# Interface mutations in a minibinder against a bacterial aldo/keto reductase

The starting design was an 83-residue minibinder modelled against a bacterial aldo/keto reductase. It laid a short strand alongside a target strand, with helices resting on the largely nonpolar surfaces to either side.

Target sequence: RRANAILGEAGFAVSAVQNHYSLLYRSSEYAGILDYCRNNNMTFFAYMVLEQGALSGRYNTTRPMPVGSDRAVKYNPVLPQLEELTKAMAEMGKEKNASVAQVAIAWAISKGAVPLIGATKVQHVLDAAKASTFMLDNDEIKRLESLADDAGIDTRGSWEASMELIS

Starting design: MSEEERKKREEATEKFFEEHVELIEKGKYDVDDPKDYAKLIAELFKKYGPNLKNPVIVMFGGIDPGSIDAFFREFFRLLRESS

This is the structural model for those sequences.
Amino acid sequence: RRANAILGEAGFAVSAVQNHYSLLYRSSEYAGILDYCRNNNMTFFAYMVLEQGALSGRYNTTRPMPVGSDRAVKYNPVLPQLEELTKAMAEMGKEKNASVAQVAIAWAISKGAVPLIGATKVQHVLDAAKASTFMLDNDEIKRLESLADDAGIDTRGSWEASMELIS
Amino acid sequence: MSEEERKKREEATEKFFEEHVELIEKGKYDVDDPKDYAKLIAELFKKYGPNLKNPVIVMFGGIDPGSIDAFFREFFRLLRESS
Repeated sequence: RRANAILGEAGFAVSAVQNHYSLLYRSSEYAGILDYCRNNNMTFFAYMVLEQGALSGRYNTTRPMPVGSDRAVKYNPVLPQLEELTKAMAEMGKEKNASVAQVAIAWAISKGAVPLIGATKVQHVLDAAKASTFMLDNDEIKRLESLADDAGIDTRGSWEASMELIS
Repeated sequence: MSEEERKKREEATEKFFEEHVELIEKGKYDVDDPKDYAKLIAELFKKYGPNLKNPVIVMFGGIDPGSIDAFFREFFRLLRESS
């Protein structure tokens, strides 16, 4: 109870969940965890919101992630499938004076999550600050989610894929 | 929400990020250490948390599950102890 009052004063709920959550990986949403947190005054912290840069707007088929990294192996093959999604995010960003990455962060905020954004530079803090100044409306959210679904990218781990085959 | 209340939340959010940058630049906290970074974020949340509307946590040093766990253990410990 005392912990509840302290956390409430700091602007966070009593309990929290921290899970992978992005436009390309919405498992917690489909499992009802996001709604559960909302209905039970729990904070949902989302990590991997930018999918290691794949949703940053920095990379595409003509400017892929630098070769030699684990993320390049994972994401470069699927950059063609992301083009319609990141294009729509860029268009929305122009209307809001925001980058693709900032639109991705704002999407997570609009879904009721608190994004955890990895950073190596102070500029990333400034980018996050801009993303916190706006939200996406329901039509914008639905459009991005539809385009993400249409991309057909399987970001699940091998364990999750194995469980589906066993069922 | 009234326009005055919305403006108050926007101002608190703006100051939250401005002071975040200032604390990094001062070098008071080792932002690459999840536990020390939790101290930075806890300081900001004690000042602005009640009025934040769209919080975003920026984590230096990685967002792997271990670093996230270490951050949140220390963050909530600090909030429980400091009030």

Binder I57 and M59 paired through backbone hydrogen bonds with target P115, I117 and A119. Binder helix 1 lay against the target helix bearing V125, helix 2 touched target F12, and helix 3 covered target Q18, F45 and Y47.

All structures and effects came from computational prediction, and nothing was measured in a laboratory. Each design was made from and compared with the best one so far, called the template.

## Helix 3 and the loop after the strand

The first design changed I to V at position 63 and F to L at position 72. I63 had grazed target M48, I117 and G118, while F72 had rested on target Q18, F45 and L116. The pair was predicted to be helpful and became the template. L72 exchanged target L116 for I166, and binder P65 gained contacts with target Q18 and Y47. A smaller side chain may have let helix 3 settle better, although neither mutation was tested alone.

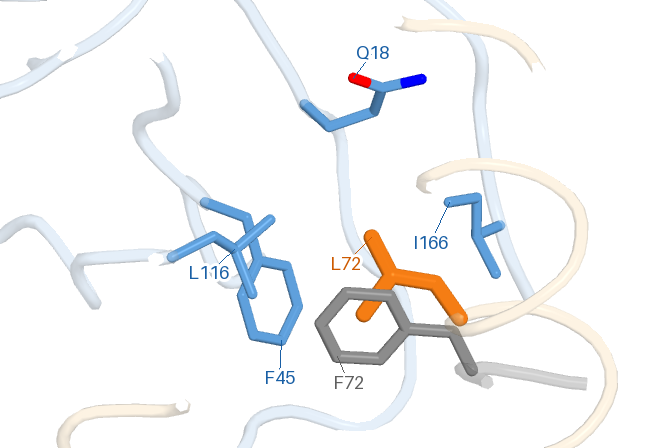
F to L at position 72, with the old side chain in gray, the new one in orange, and target Q18, F45, L116 and I166 in blue. Dashes in these pictures mark polar contacts in a single prediction; the text goes by what most predictions agree on, which may be fewer bonds.

Next came F to L at position 60 and R to A at position 80. F60 had covered target A119, T120, K121 and V125, and R80 had hydrogen-bonded to the backbone of target V14 and S167. The predicted effect was harmful, so the template stayed. L60 kept only target A119 and K121, and A80 made no lasting contact. Either loss could have been responsible.

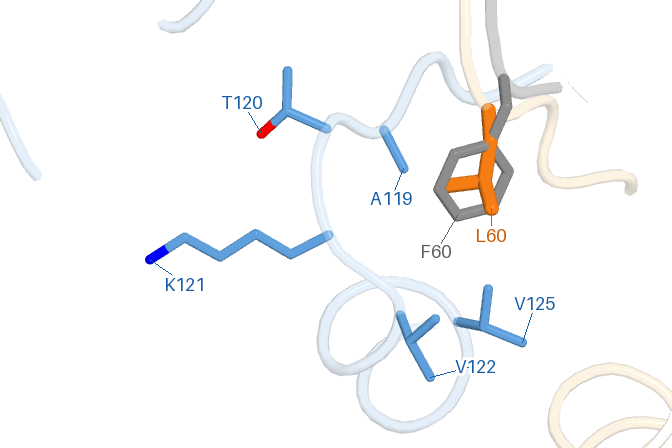
F to L at position 60, beside target A119, T120, K121 and V125.

D to E at position 69 was combined with L to A at position 72. D69 had sat near the like charge of target E164, and L72 against target Q18, F45 and I166. This combination was predicted to be harmful. E69 only brushed target Q18, and A72 retained just target F45. Alanine probably underfilled the site, while glutamate preserved the negative charge.

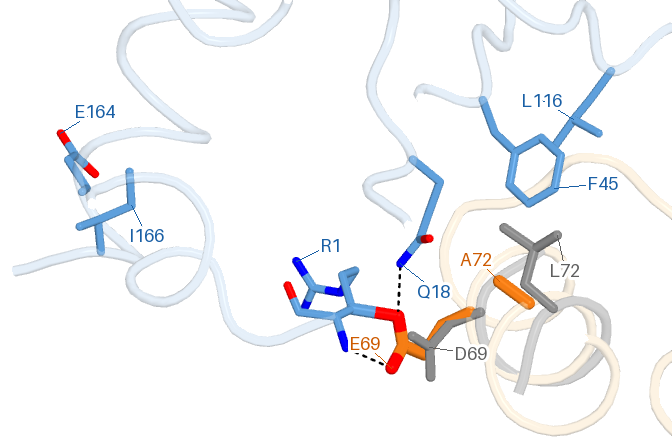
D to E at position 69 and L to A at position 72, with target Q18, F45, E164 and I166.

The same aspartate near target E164 was then changed alone, D to S at position 69. The mutation was predicted to be helpful and was carried forward. Serine hydrogen-bonded to E164, apparently turning a repulsion between acids into a favorable polar contact.

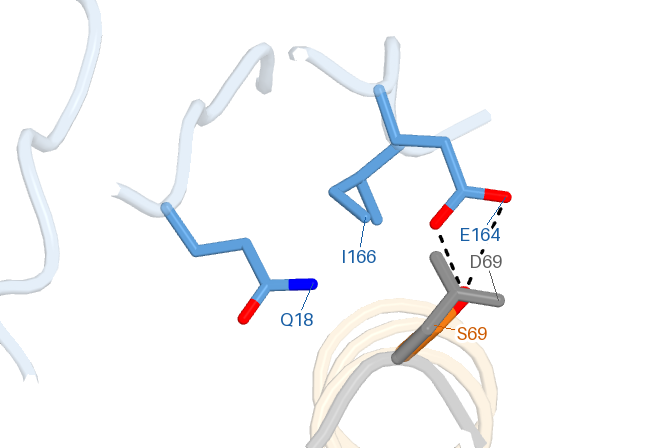
D to S at position 69, near target Q18, E164 and I166.

## The flanking loops and the face of helix 3

N to I at position 54 replaced a loop residue that had touched target I109 and S132 and hydrogen-bonded to the S132 backbone. It was predicted to be very harmful. I54 found no stable contact, and binder V56 lost target I105. A branched, nonpolar residue may have been a poor fit for the loop shape leading into the strand.

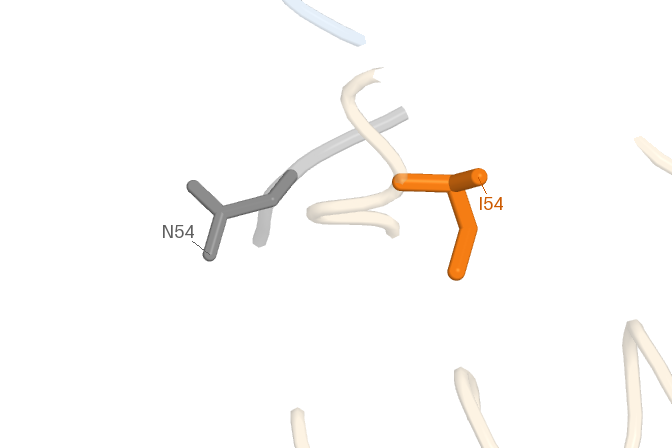
N to I at position 54, with the old binder superimposed on the new pose.

In helix 3, R to I at position 73 replaced an arginine that had formed a salt bridge with target E164. The change was harmful in the prediction. Isoleucine did not engage the target, and the hydrogen bond from binder S69 to E164 also disappeared. Arginine likely helped hold this stretch of the target against the helix.

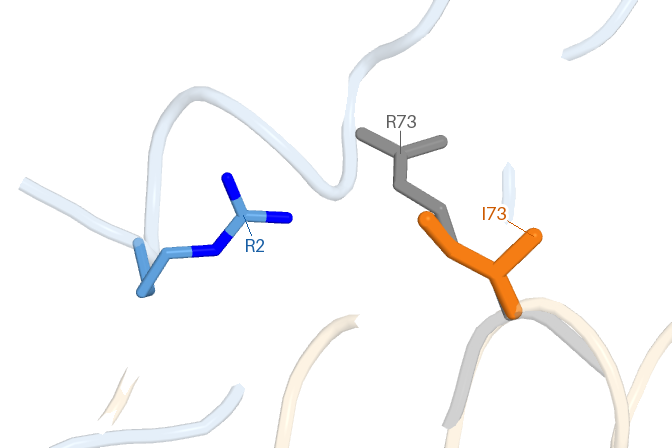
R to I at position 73, with target R2 drawn and the old binder superimposed on the new pose.

F to D at position 60 exchanged the ring lying across target A119, T120, K121 and V125 for an acid. A strongly harmful effect was predicted. Aspartate only skimmed target A119 and T120, and was probably too short and polar for this surface despite the nearby lysine.

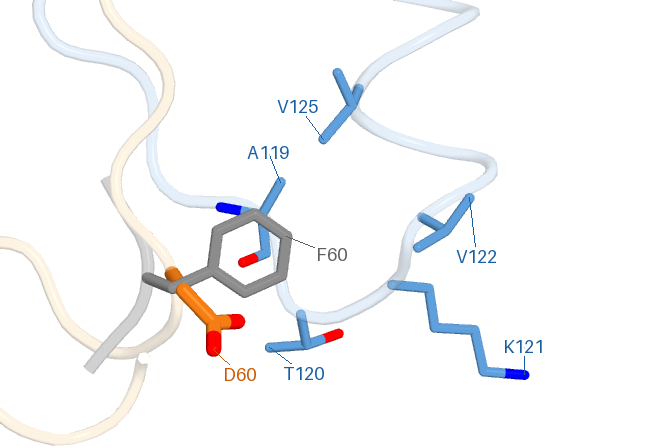
F to D at position 60, beside target A119, T120, K121 and V125.

S to P at position 69 altered the residue hydrogen-bonded to target E164. This was predicted to be very harmful. Proline lost that bond and lightly touched target Q18, and new backbone bonds from binder G61 and G62 to target A119 did not compensate. Lacking an amide hydrogen, proline may also have distorted helix 3.

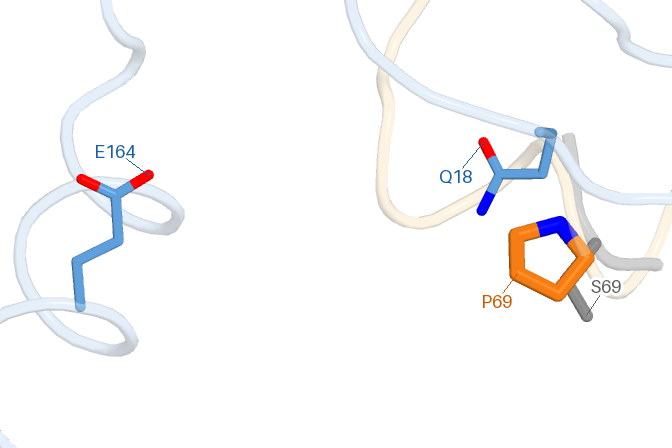
S to P at position 69, near target Q18 and E164.

I to L at position 68 reshaped a side chain seated on target Q18, Y47 and L116. The swap was predicted to be harmful. Leucine lost target Q18, and binder M59 lost its packing against target L116. Because the two residues are equal in size, the placement of the branch probably mattered.

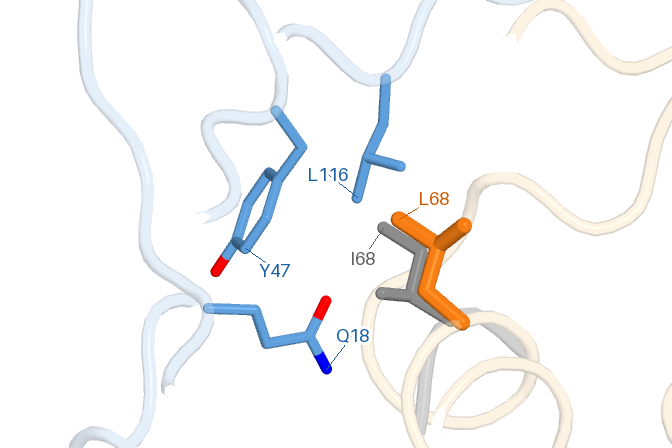
I to L at position 68, with target Q18, Y47 and L116.

## The paired strand and its surroundings

Another design joined P to A at position 55 with M to N at position 59. P55 had touched target V114, while M59 had contacted target L116 and paired with the backbone of I117 and A119. Together the mutations were predicted to be very harmful. The binder could no longer be placed reliably, so no contacts were available to explain the result.

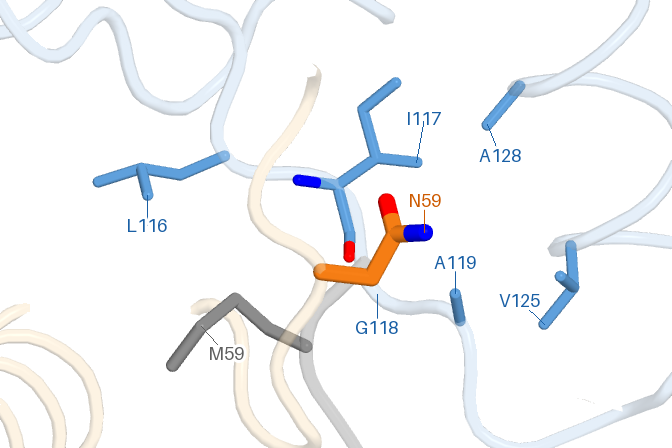
M to N at position 59, with target L116, I117, G118 and A119.

V to A at position 56 shortened a side chain nestled among target I105, I109 and P115. In the prediction, this was severely harmful. Alanine made no persistent contact, and binder M59 no longer packed against target L116. Valine likely anchored the start of the strand in this hydrophobic patch.

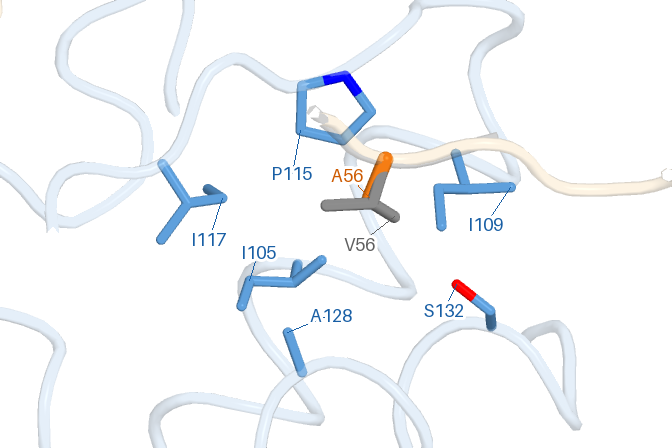
V to A at position 56, among target I105, I109, P115 and I117.

N to W at position 54 was paired with F to M at position 60. The asparagine had met target I109 and S132, and the phenylalanine target A119 through K121 and V125. The pair was predicted to be harmful. W54 lay instead against target A10 and F12, while M60 kept the target loop but missed V125. Either shift may have cost more than the new packing supplied.

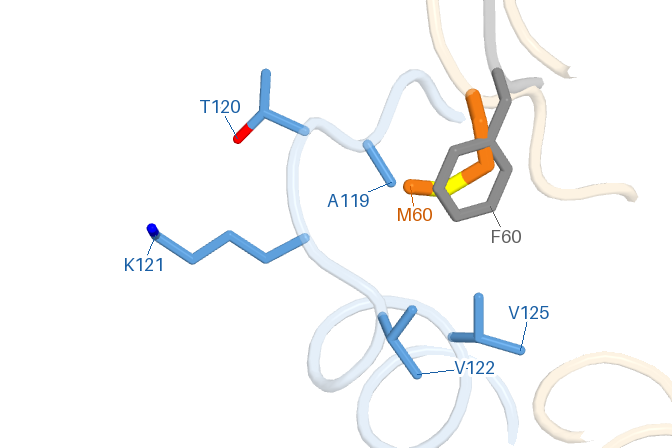
F to M at position 60, beside target A119, T120, K121 and V125.

The next mutations were L to R at position 72 and R to H at position 80. L72 had packed against target Q18, F45 and I166, and R80 had hydrogen-bonded to the backbone of target S167. Their joint effect was predicted to be very harmful. Both replacements made only glancing contacts, and binder S69 and R73 lost their bonds to target E164. A charge in a mostly nonpolar site, shorter reach at position 80, or both may have unsettled helix 3.

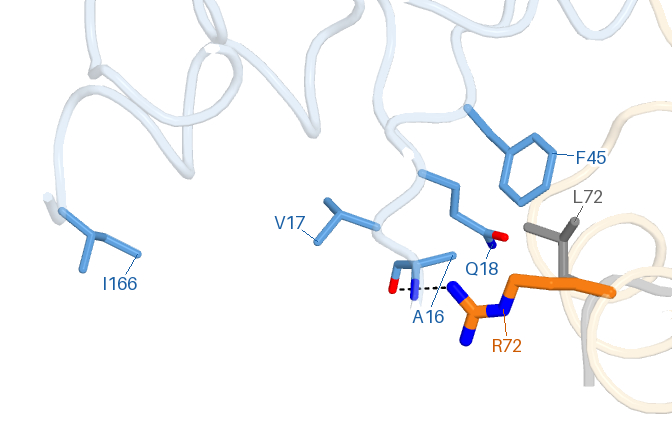
L to R at position 72, with target A16, V17, Q18, F45 and I166.

## Helices 1 and 2 and the loops

F to Y at position 17 added a hydroxyl to a ring resting on target V125, A128 and A129. Predicted to be helpful, it entered the template. Tyrosine kept the same partners, while binder V56 gained target I117 and A128, binder I57 gained target V114, and binder N54 released target S132. The hydroxyl had no evident partner, so the benefit may have come from closer seating of the strand.

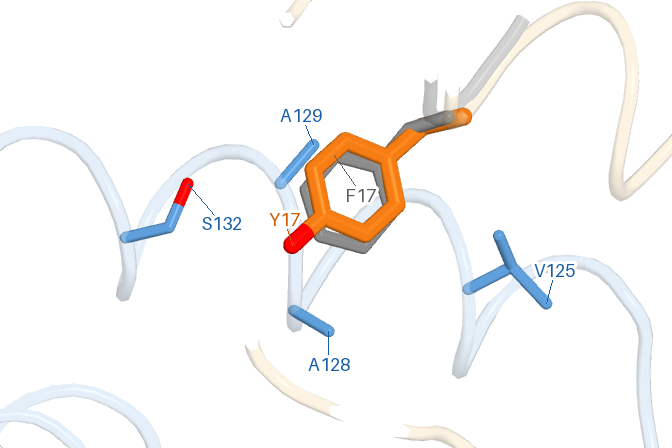
F to Y at position 17, against target V125, A128, A129 and S132.

K to L at position 53 accompanied F to P at position 60. K53 had grazed target S132, and F60 had spanned target A119 through K121 and V125. The design was predicted to be harmful and was set aside. L53 remained marginal, and P60 only brushed target A119 and T120, although binder N54 regained its bond to target S132. Loss of the ring was a plausible cause, but this design did not isolate it.

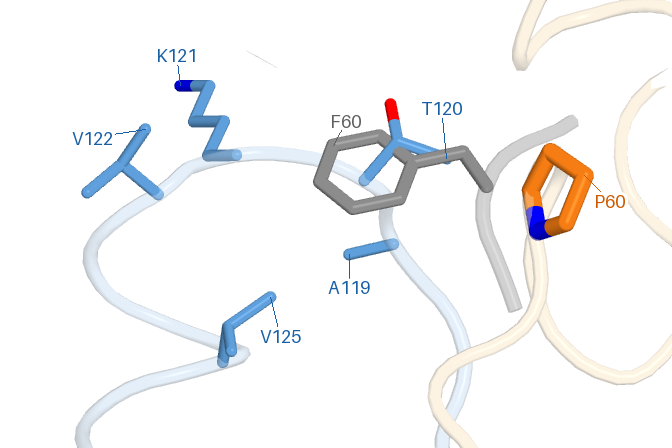
F to P at position 60, beside target A119, T120, K121 and V125.

F to R at position 45 was tried with V to Q at position 63. Binder F45 had rested on target F12, and V63 had lightly touched target G118. A very harmful effect was predicted. No dependable pose emerged, leaving the cause unresolved, though both mutations made nonpolar positions polar.

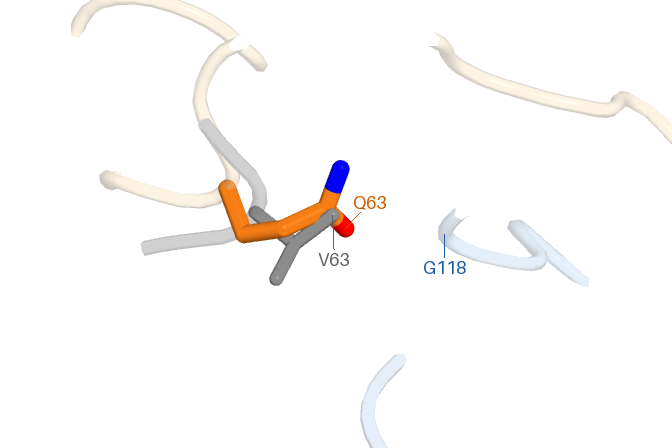
V to Q at position 63, near target G118.

Y to H at position 17 changed the ring covering target V125, A128 and A129. This mutation was predicted to be strongly harmful. Histidine kept only target A129, and the contacts that binder V56 and I57 had gained with tyrosine vanished. The smaller, more polar ring probably covered the target helix too poorly.

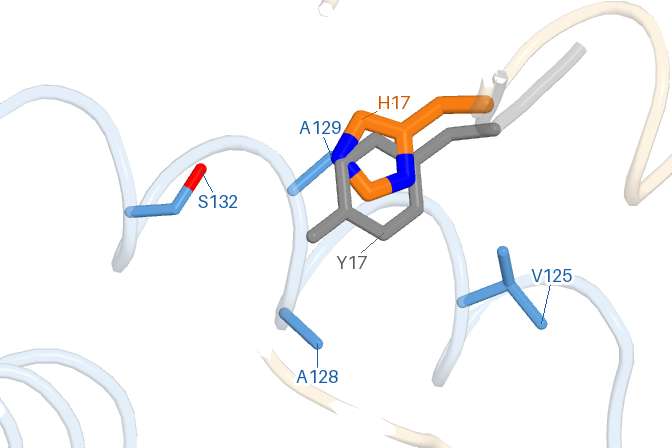
Y to H at position 17, against target V125, A128, A129 and S132.

## The whole interface

The best design carried F to Y at position 17, I to V at position 63, D to S at position 69 and F to L at position 72. It was predicted to be far better than the start, with a confidently modelled interface.

Final design: MSEEERKKREEATEKFYEEHVELIEKGKYDVDDPKDYAKLIAELFKKYGPNLKNPVIVMFGGVDPGSISAFLREFFRLLRESS

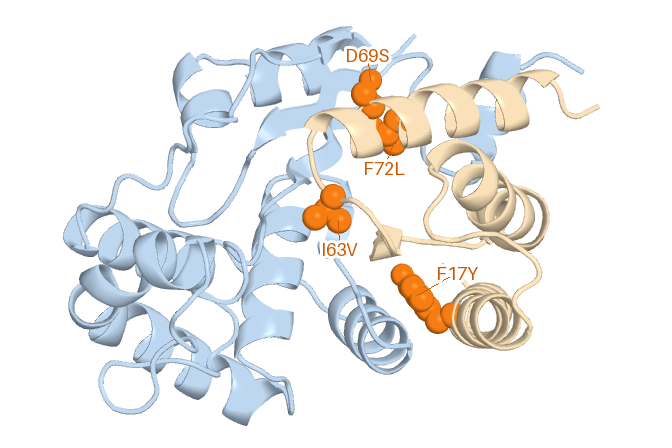
The final complex, with the target in pale blue, the binder in pale orange and side chains that differ from the start as orange spheres.

The predictions favored a binder that paired its backbone at positions 57 and 59 with the target strand and surrounded that pairing with fitted hydrophobic side chains. These included valine at 56 near target I105 and I109, phenylalanine at 60 reaching target V125, and a large aromatic at 17, preferably tyrosine. Asparagine suited loop position 54. Along helix 3, the favored pattern was isoleucine at 68, with serine at 69 and arginine at 73 facing target E164. Support for leucine at 72, valine at 63 and arginine at 80 came only from combined mutations.

The predictions argued against an acid facing target E164, proline at 69, isoleucine at 54 or 73, and smaller side chains at 17, 56 or 60. Less certainly, because they were tried only in pairs, polar or charged replacements at binder positions 45, 59, 63 and 72 were also disfavored.